# Side-chain substitutions in a minibinder against a metallo-beta-lactamase domain-containing protein

The target is a metallo-beta-lactamase domain-containing protein from Pseudomonadota.

Target sequence: MDTVLCTHLHVDHVGWNTRWQEGRWVPTFTNARYLFARTEWNHWSALAEARRAAQPDAGPMDDVLGDSVQPIVDAGLADLVDMDHRLPPEVWLEPTPGHTPGHVSVRIQSGGQQAVITGDLMHHPIQCSEPDRIVKFDSDGEQARLTRRNFLACCAGDRRLVLGTHFAHPTAGHVVPAGEVWRFEVL

Starting minibinder: QTLYRIEVPGNYDYDYDDNGKHVTYHRFLGIDFERNPIHISVMRKDIETQEVEELESFEEPLVR

Predicted structure:
Amino acid sequence: MDTVLCTHLHVDHVGWNTRWQEGRWVPTFTNARYLFARTEWNHWSALAEARRAAQPDAGPMDDVLGDSVQPIVDAGLADLVDMDHRLPPEVWLEPTPGHTPGHVSVRIQSGGQQAVITGDLMHHPIQCSEPDRIVKFDSDGEQARLTRRNFLACCAGDRRLVLGTHFAHPTAGHVVPAGEVWRFEVL
Amino acid sequence: QTLYRIEVPGNYDYDYDDNGKHVTYHRFLGIDFERNPIHISVMRKDIETQEVEELESFEEPLVR
Repeated sequence: MDTVLCTHLHVDHVGWNTRWQEGRWVPTFTNARYLFARTEWNHWSALAEARRAAQPDAGPMDDVLGDSVQPIVDAGLADLVDMDHRLPPEVWLEPTPGHTPGHVSVRIQSGGQQAVITGDLMHHPIQCSEPDRIVKFDSDGEQARLTRRNFLACCAGDRRLVLGTHFAHPTAGHVVPAGEVWRFEVL
Repeated sequence: QTLYRIEVPGNYDYDYDDNGKHVTYHRFLGIDFERNPIHISVMRKDIETQEVEELESFEEPLVR
């Protein structure tokens, strides 16, 4: 059985959870559990409810939640978890909010090895050198900035392997100090 | 046997096969805790054929 972990619920991170079949969205991985941060789910669900309440006469509207997440929930395959949820024995979620309110990164540790999957707290290795650059798609730009700086400092401190989710083929490497900021050193 | 499938960013992975045909892939990370050292793989799944391919893997120890 697979476990599917979502760092957050933007369309580009959940779109393959479901596929179009015979006029409806169905789960892509039927023998899997899908873990979504409860804070992230609550955020997007509340927005969807507010949207429907504001436009009660509008028909059903396509949206990321309705197309790519709700069908998983309806199929009974979803687990809503805390942002610091631990998957035995060596995987846990870490709160890295700002890009979205419930954004998590995925921490991995085994046998003295550590790794982290960034999600969208960082989109390009240049942000190691420009950690304060405003990103248009962040829900909370200031929180995202603080989250990113803390993340980079921690990664440089313990030298964990970093897998950049949006890097072309998730590029693996290390965050290293570079004066007052950092740089990404590719493997 | 537990394999964690982590949804790597919904960036579509686009490539051309040996015949120049444009192909769309779903890209994800697989984690295998049964291995020592732990095995992390970048995987891609052909959307049409459902075939899965390992693109690269990471087993290198980190500084303790």

All structures and outcomes are computed, with each effect drawn from a comparison of predicted interfaces rather than from measurement.

## 1. P9S and P37Q

The mutant carrying P9S and P37Q ranks about level with the starting design, which remains the incumbent. The starting design has no reliable placement on the target, so there are no earlier contacts to compare. Ser9, in the binder's first strand, hydrogen-bonds to the backbone of target Asp12 and, through its own backbone, to target His166. Binder Gln37, in a loop, finds no lasting partner.

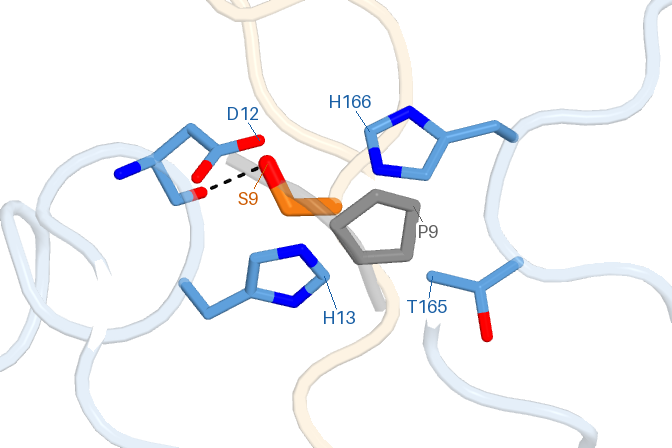
P9S near target Asp12, His13, Thr165 and His166, with the old side chain gray, the new one orange and target residues blue. Each close-up shows one of several predicted models, with close polar atoms joined by dashes; only those that persist from model to model count as bonds in the text.

## 2. N11P

With N11P, predicted binding is greatly improved, and this mutant becomes the incumbent. The binder now has a defined position, with Pro11 of its first strand resting against target Thr165 and His166. Proline restricts the backbone and replaces a polar amide with a compact nonpolar ring, and either property may help settle the strand.

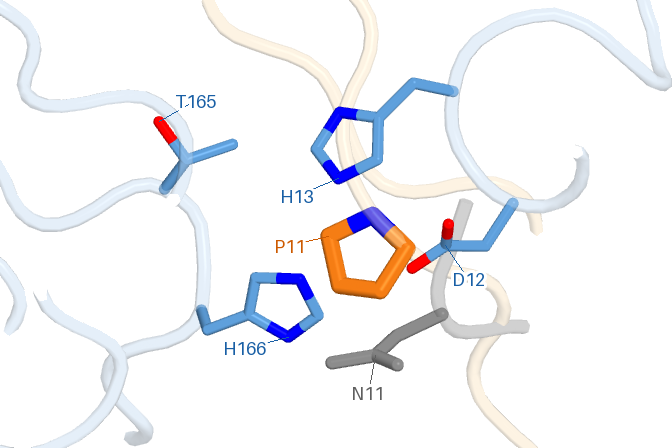
N11P beside target Asp12, His13, Thr165 and His166.

## 3. I6V, V8L and L62T

Together, I6V, V8L and L62T rank far lower than the incumbent. The binder shifts: its Val6 keeps target Leu5 but trades Val91 for Ile117, and its Leu8 leaves target Val106 and Ile117 for Thr165. Loop residue Thr62 only grazes target Gly111, whereas leucine lay against Gln113, Gln114 and Ala115. Binder Glu7 also loses its backbone bonds to target Thr3 and Leu5, suggesting that the first strand slips out of register.

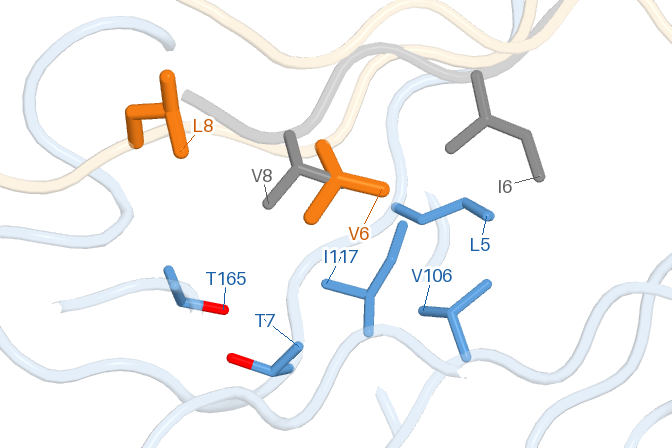
I6V and V8L near target Leu5, Val106, Ile117 and Thr165, with the old binder laid onto the new pose.

## 4. G10K

G10K sharply reduces predicted binding. Gly10, in the binder's first strand, lies just within reach of target Asp12, His13 and Thr165, but with lysine there the binder cannot be placed reliably. A long, charged side chain probably lacks room here.

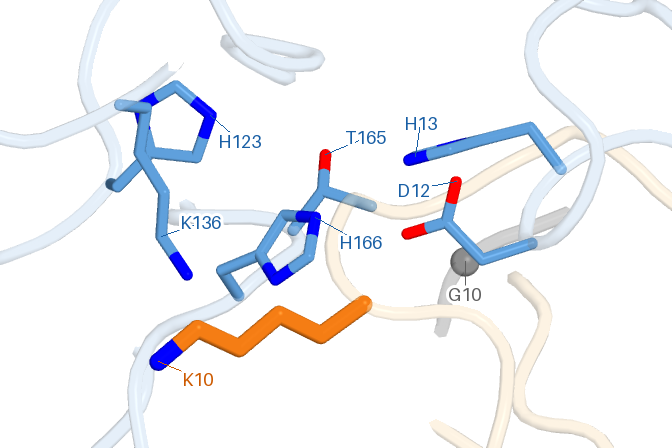
G10K laid onto the incumbent's pose, near target Asp12, His13, Thr165 and His166.

## 5. Y4Q and R5E

Pairing Y4Q with R5E gives a much lower rank. Binder residue 4 exchanges faint contact with target Met1 and Asp2 for faint contact with Pro88, while Glu5 keeps arginine's backbone bond to target Thr3. The binder moves, and its Arg27 loses hydrogen bonds to target Phe167 and Thr171. Reversing a charge near the target's acidic Asp2 may contribute, although neither substitution is tested alone.

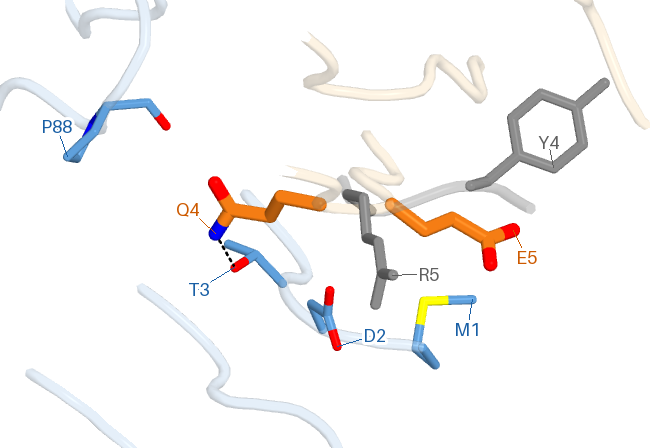
R5E and Y4Q near target Met1, Asp2, Thr3 and Pro88.

## 6. I40F and E56A

Predicted binding falls steeply with I40F and E56A. In the incumbent, Ile40 of the third strand touches target Ile108, and Glu56 of the fourth hydrogen-bonds to target His169 and Thr171. The mutant has no dependable binding position. Alanine cannot make those side-chain bonds and phenylalanine may crowd Ile108, so either could be responsible.

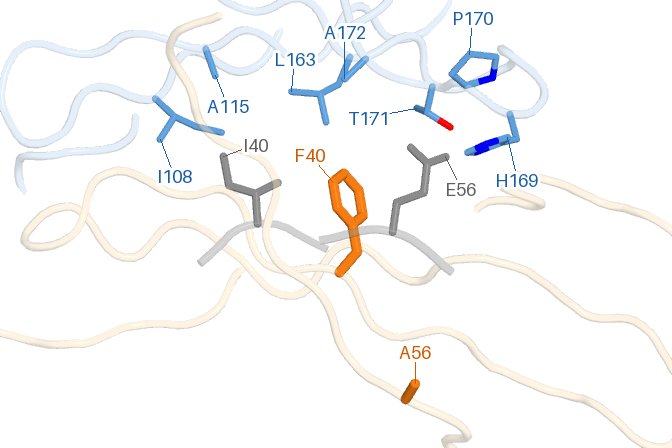
E56A and I40F laid onto the incumbent's pose, near target Ile108, His169 and Thr171.

## 7. E7H, G10Y and I38M

The combination of E7H, G10Y and I38M ranks far below the incumbent. Binder His7 preserves the backbone pairing with target Thr3 and Leu5, but its side chain turns from Met1 to Asp2. Binder Tyr10 leans on target Thr165, while its neighbour Pro9 loses a backbone bond to target His13, perhaps displaced by the added bulk. In the third strand, Met38 retains target Ser110 but gives up Glu90 and Ile108.

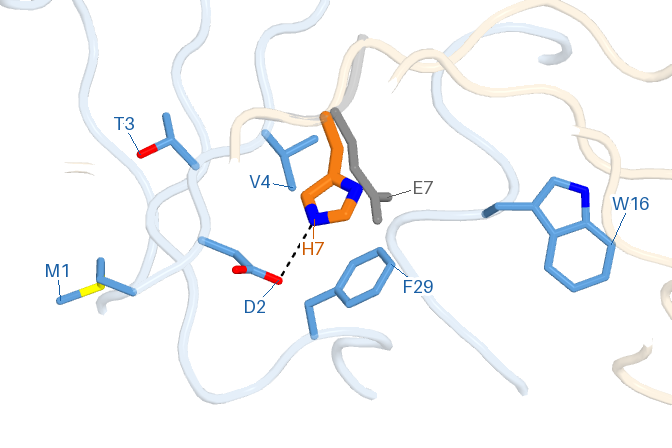
E7H beside target Met1, Asp2, Thr3 and Val4.

## 8. G10M, I38L and R64Y

G10M, I38L and R64Y leave predicted binding much reduced. The binder shifts, its Met10 meets target Thr165, and its Pro9 again loses the bond to target His13. Binder Leu38 keeps target Ile108 and Ser110 but not Glu90, and terminal Tyr64 loses even arginine's marginal contacts. Lysine, tyrosine and methionine at position 10 all accompany large losses, consistent with a need for glycine's small size, though only lysine is tested alone.

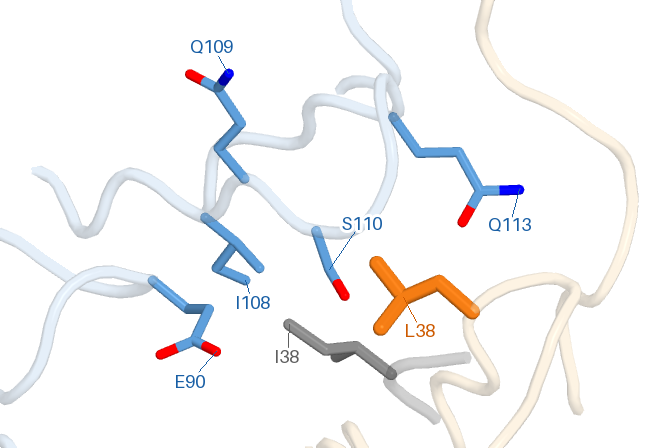
I38L near target Glu90, Ile108 and Ser110.

## 9. I6V and Y12H

A mutant with I6V and Y12H ranks much lower. The incumbent's Ile6 sits against target Leu5 and Val91 and its Tyr12 against target Asp12, whereas the mutant finds no convincing placement. Both mutants containing Val6 fare poorly, which hints that isoleucine's extra carbon helps fill this hydrophobic site, but each carries other changes.

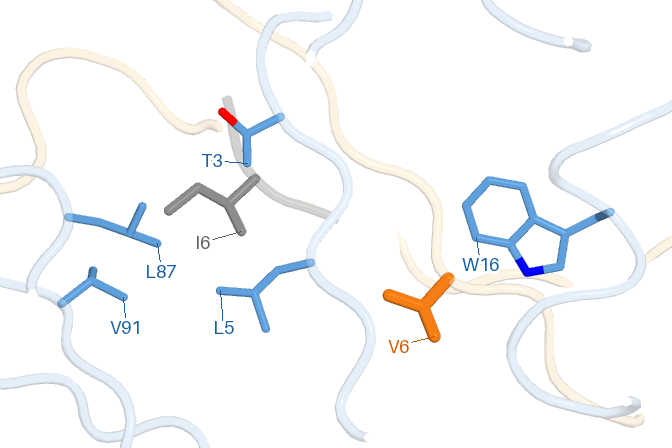
I6V laid onto the incumbent's pose, near target Leu5, Leu87 and Val91.

## 10. I6D, F33Y and V42N

Substituting I6D, F33Y and V42N greatly reduces predicted binding, and the model no longer settles on a complex. All three make a nonpolar contact more polar: binder Ile6 against target Leu5 and Val91, Phe33 against target Pro88, and Val42 against target Thr171. Burying aspartate among hydrophobic residues is plausibly the costliest change.

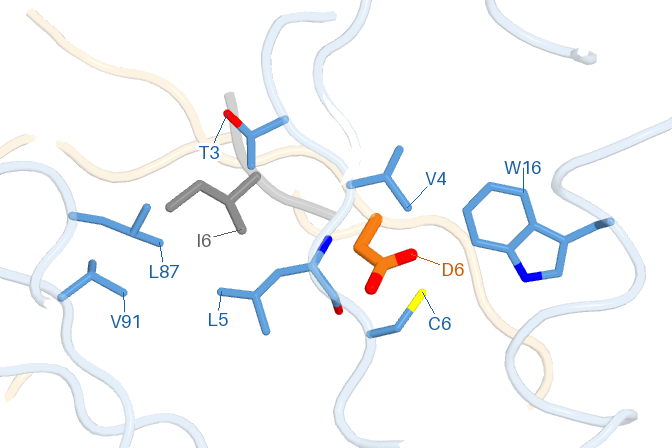
I6D laid onto the incumbent's pose, near target Leu5, Leu87 and Val91.

## 11. R27G

On its own, R27G ranks lower. Arg27 reaches from the binder's second strand to hydrogen-bond with target Thr171 and the backbone of Phe167, while glycine makes no persistent contact. The binder's Pro9 and Ile31 also lose target Cys6 and Ile117, respectively. The arginine appears to be a polar anchor, and glycine's flexibility may additionally loosen the strand.

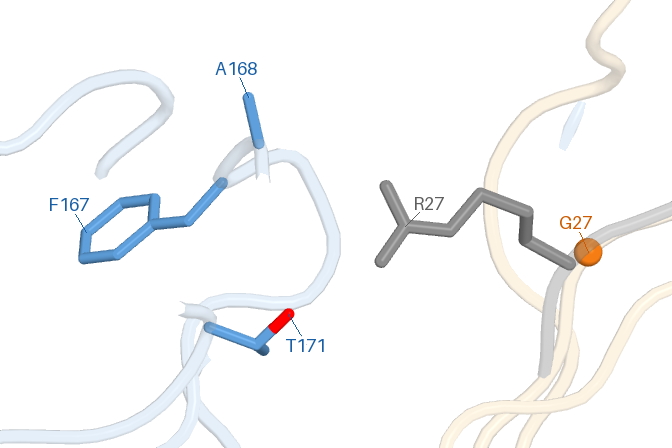
R27G near target Phe167, Ala168 and Thr171.

## 12. E7D, P9K and P11I

Predicted binding is heavily reduced by E7D, P9K and P11I. No reliable complex remains. The incumbent's Glu7 pairs with the target backbone, its Pro9 nestles against target Val4, Cys6 and His13, and its Pro11 meets target Thr165 and His166. Losing Pro11, which first gave a defined complex, could suffice, but aspartate also suits strands poorly and lysine brings charge to a close-fitting site.

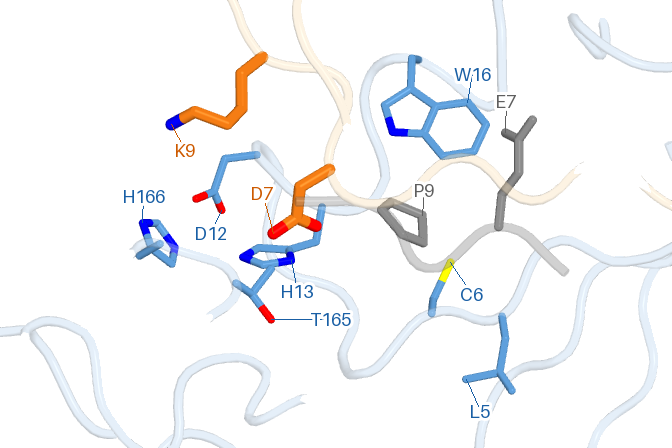
E7D and P9K laid onto the incumbent's pose, near target Leu5, Cys6 and His13.

## 13. E7M, Y12T and E60I

The mutant with E7M, Y12T and E60I ranks higher and becomes the incumbent. Binder Met7 keeps the backbone pairing and the contact with target Met1, and adds target Trp16 and Phe29. Binder Thr12 touches target Asp12 more lightly than tyrosine did. In the fourth strand, Glu60 had no stable partner, but Ile60 lies against target Ser110, Gln113 and Gln114, and binder Pro61 and Val63 gain backbone bonds to that serine.

Replacing the glutamates with nonpolar residues probably outweighs the contacts lost elsewhere, including the bond from binder Arg27 to target Thr171, although the individual contributions are unresolved.

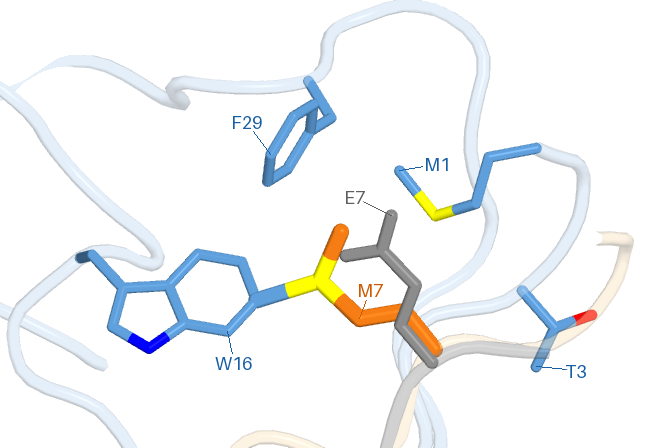
E7M beside target Met1, Thr3, Trp16 and Phe29.

## 14. H26F and L29T

H26F and L29T, both in the second strand, improve predicted binding, and the pair is carried forward. Binder Phe26 keeps histidine's contact with target Trp16 and adds target Phe29, a fitting environment for a nonpolar aromatic ring. The smaller Thr29 of the binder retains target Ile117 but releases Leu163, and binder Thr12 gains a backbone bond with target Asp12. The aromatic contact is an attractive explanation, but threonine's preference for strands could also matter.

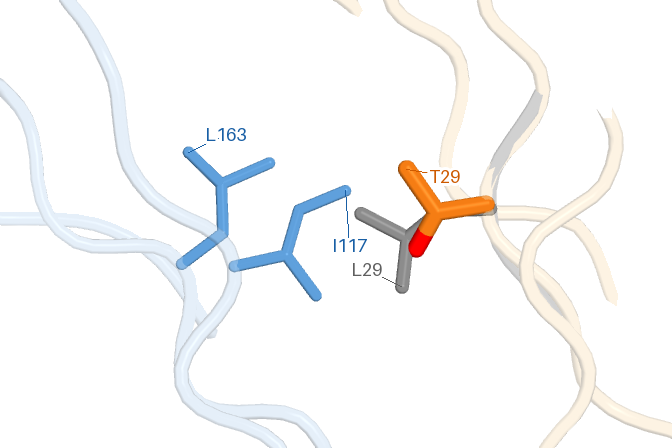
L29T beside target Ile117 and Leu163.

## 15. Y4Q, R5E and F26Y

With Y4Q, R5E and F26Y, the design ranks far lower. The incumbent's Tyr4 now pairs with target Met1, and its Arg5 forms a salt bridge with target Asp2. Gln4 gives up that pairing, and Glu5 loses the salt bridge despite retaining backbone bonds. Binder Tyr26 leaves target Trp16 and Phe29 for Ile117, Leu163 and Thr165, hydrogen-bonding to the Gly164 backbone. Since Y4Q and R5E already fared badly together, the tyrosine need not be the cause.

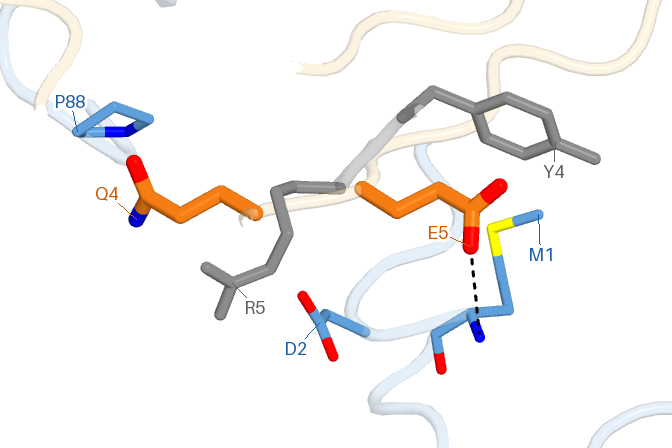
R5E and Y4Q near target Met1, Asp2 and Pro88.

## 16. N19F

Predicted binding is strongly reduced by N19F. Asn19, in a binder loop, touches target Trp20, but phenylalanine makes no sustained contact with the target. The whole binder shifts, and its Tyr4 and Arg5 change partners at the target's amino terminus. Asparagine may support a loop shape that phenylalanine disfavors, though the contacts do not explain so distant an effect.

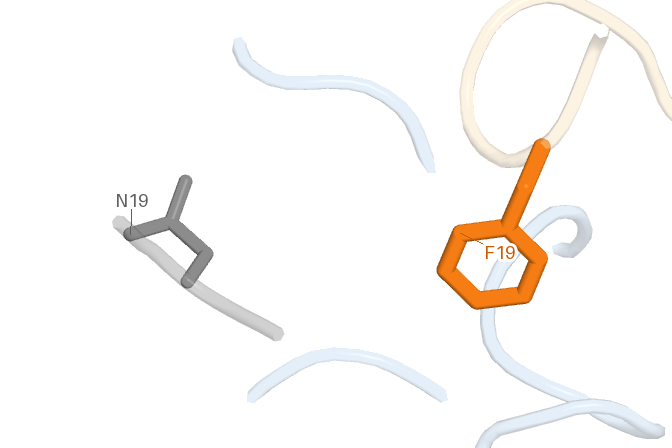
N19F, with the old binder laid onto the new pose and no target residue close enough to be drawn.

## 17. F58Y

The single substitution F58Y ranks far below the incumbent. Phe58, in the binder's fourth strand, sits among target Leu161, Leu163, Ala172 and Leu187. Tyrosine loses Leu161, and the binder moves, disturbing its backbone pairing with target Met1 and Asp2. This hydrophobic pocket apparently offers the added hydroxyl too little space or no hydrogen-bonding partner.

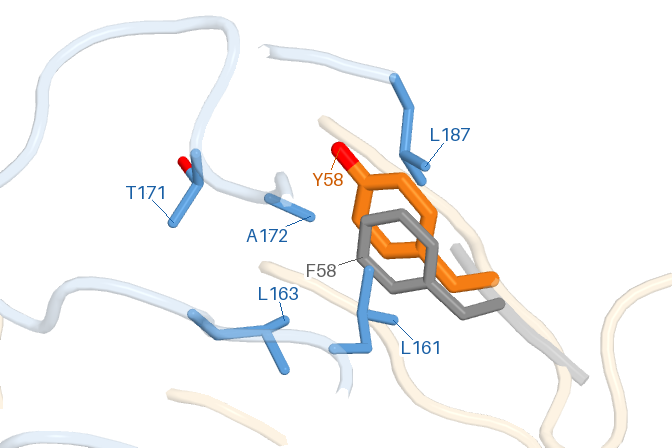
F58Y among target Leu161, Leu163, Thr171, Ala172 and Leu187.

## The best design and what the target favors

The best design is the mutant from section 14, which carries E7M, N11P, Y12T, H26F, L29T and E60I. It ranks far higher than the start and has a confidently predicted interface.

Final sequence: QTLYRIMVPGPTDYDYDDNGKHVTYFRFTGIDFERNPIHISVMRKDIETQEVEELESFEIPLVR

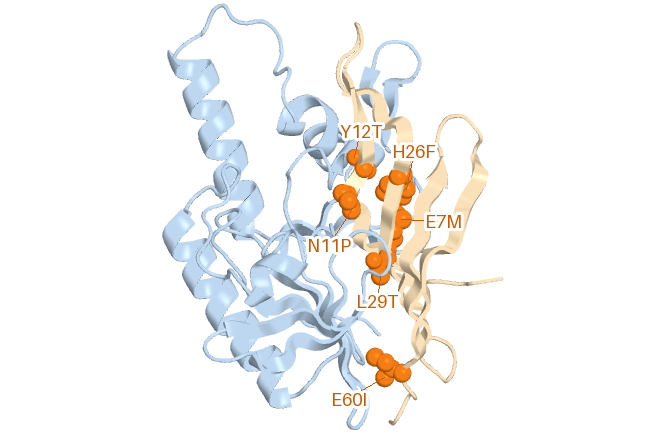
The final complex, with the target pale blue, the binder pale orange and side chains that differ from the start as orange spheres.

The predictions favor a first strand that pairs with the target's amino-terminal backbone from Met1 to Leu5. Along this stretch of the binder, they favor aromatic Tyr4, positively charged Arg5 beside target Asp2, and nonpolar Ile6, Met7 and Val8. The run of Pro9, Gly10 and Pro11 then fits closely around target His13, Thr165 and His166, with Pro11 giving the clearest individual gain.

Elsewhere, the modelled interface uses binder Phe26 against target Trp16 and Phe29, Ile40 and Ile60 near target Ile108, and Phe58 in the leucine-rich pocket. Its polar anchors include binder Arg27, which bonds to the backbone of target Gly164, Thr165 and Phe167, and binder Glu56, which bonds to target His169 and Thr171.

Single substitutions argue against lysine at binder position 10, glycine at 27, phenylalanine at 19 and tyrosine at 58. With less certainty, the combined substitutions argue against any bulky residue at 10, a smaller or charged one at 6, glutamine at 4 paired with glutamate at 5, and removal of the carboxylate at 56.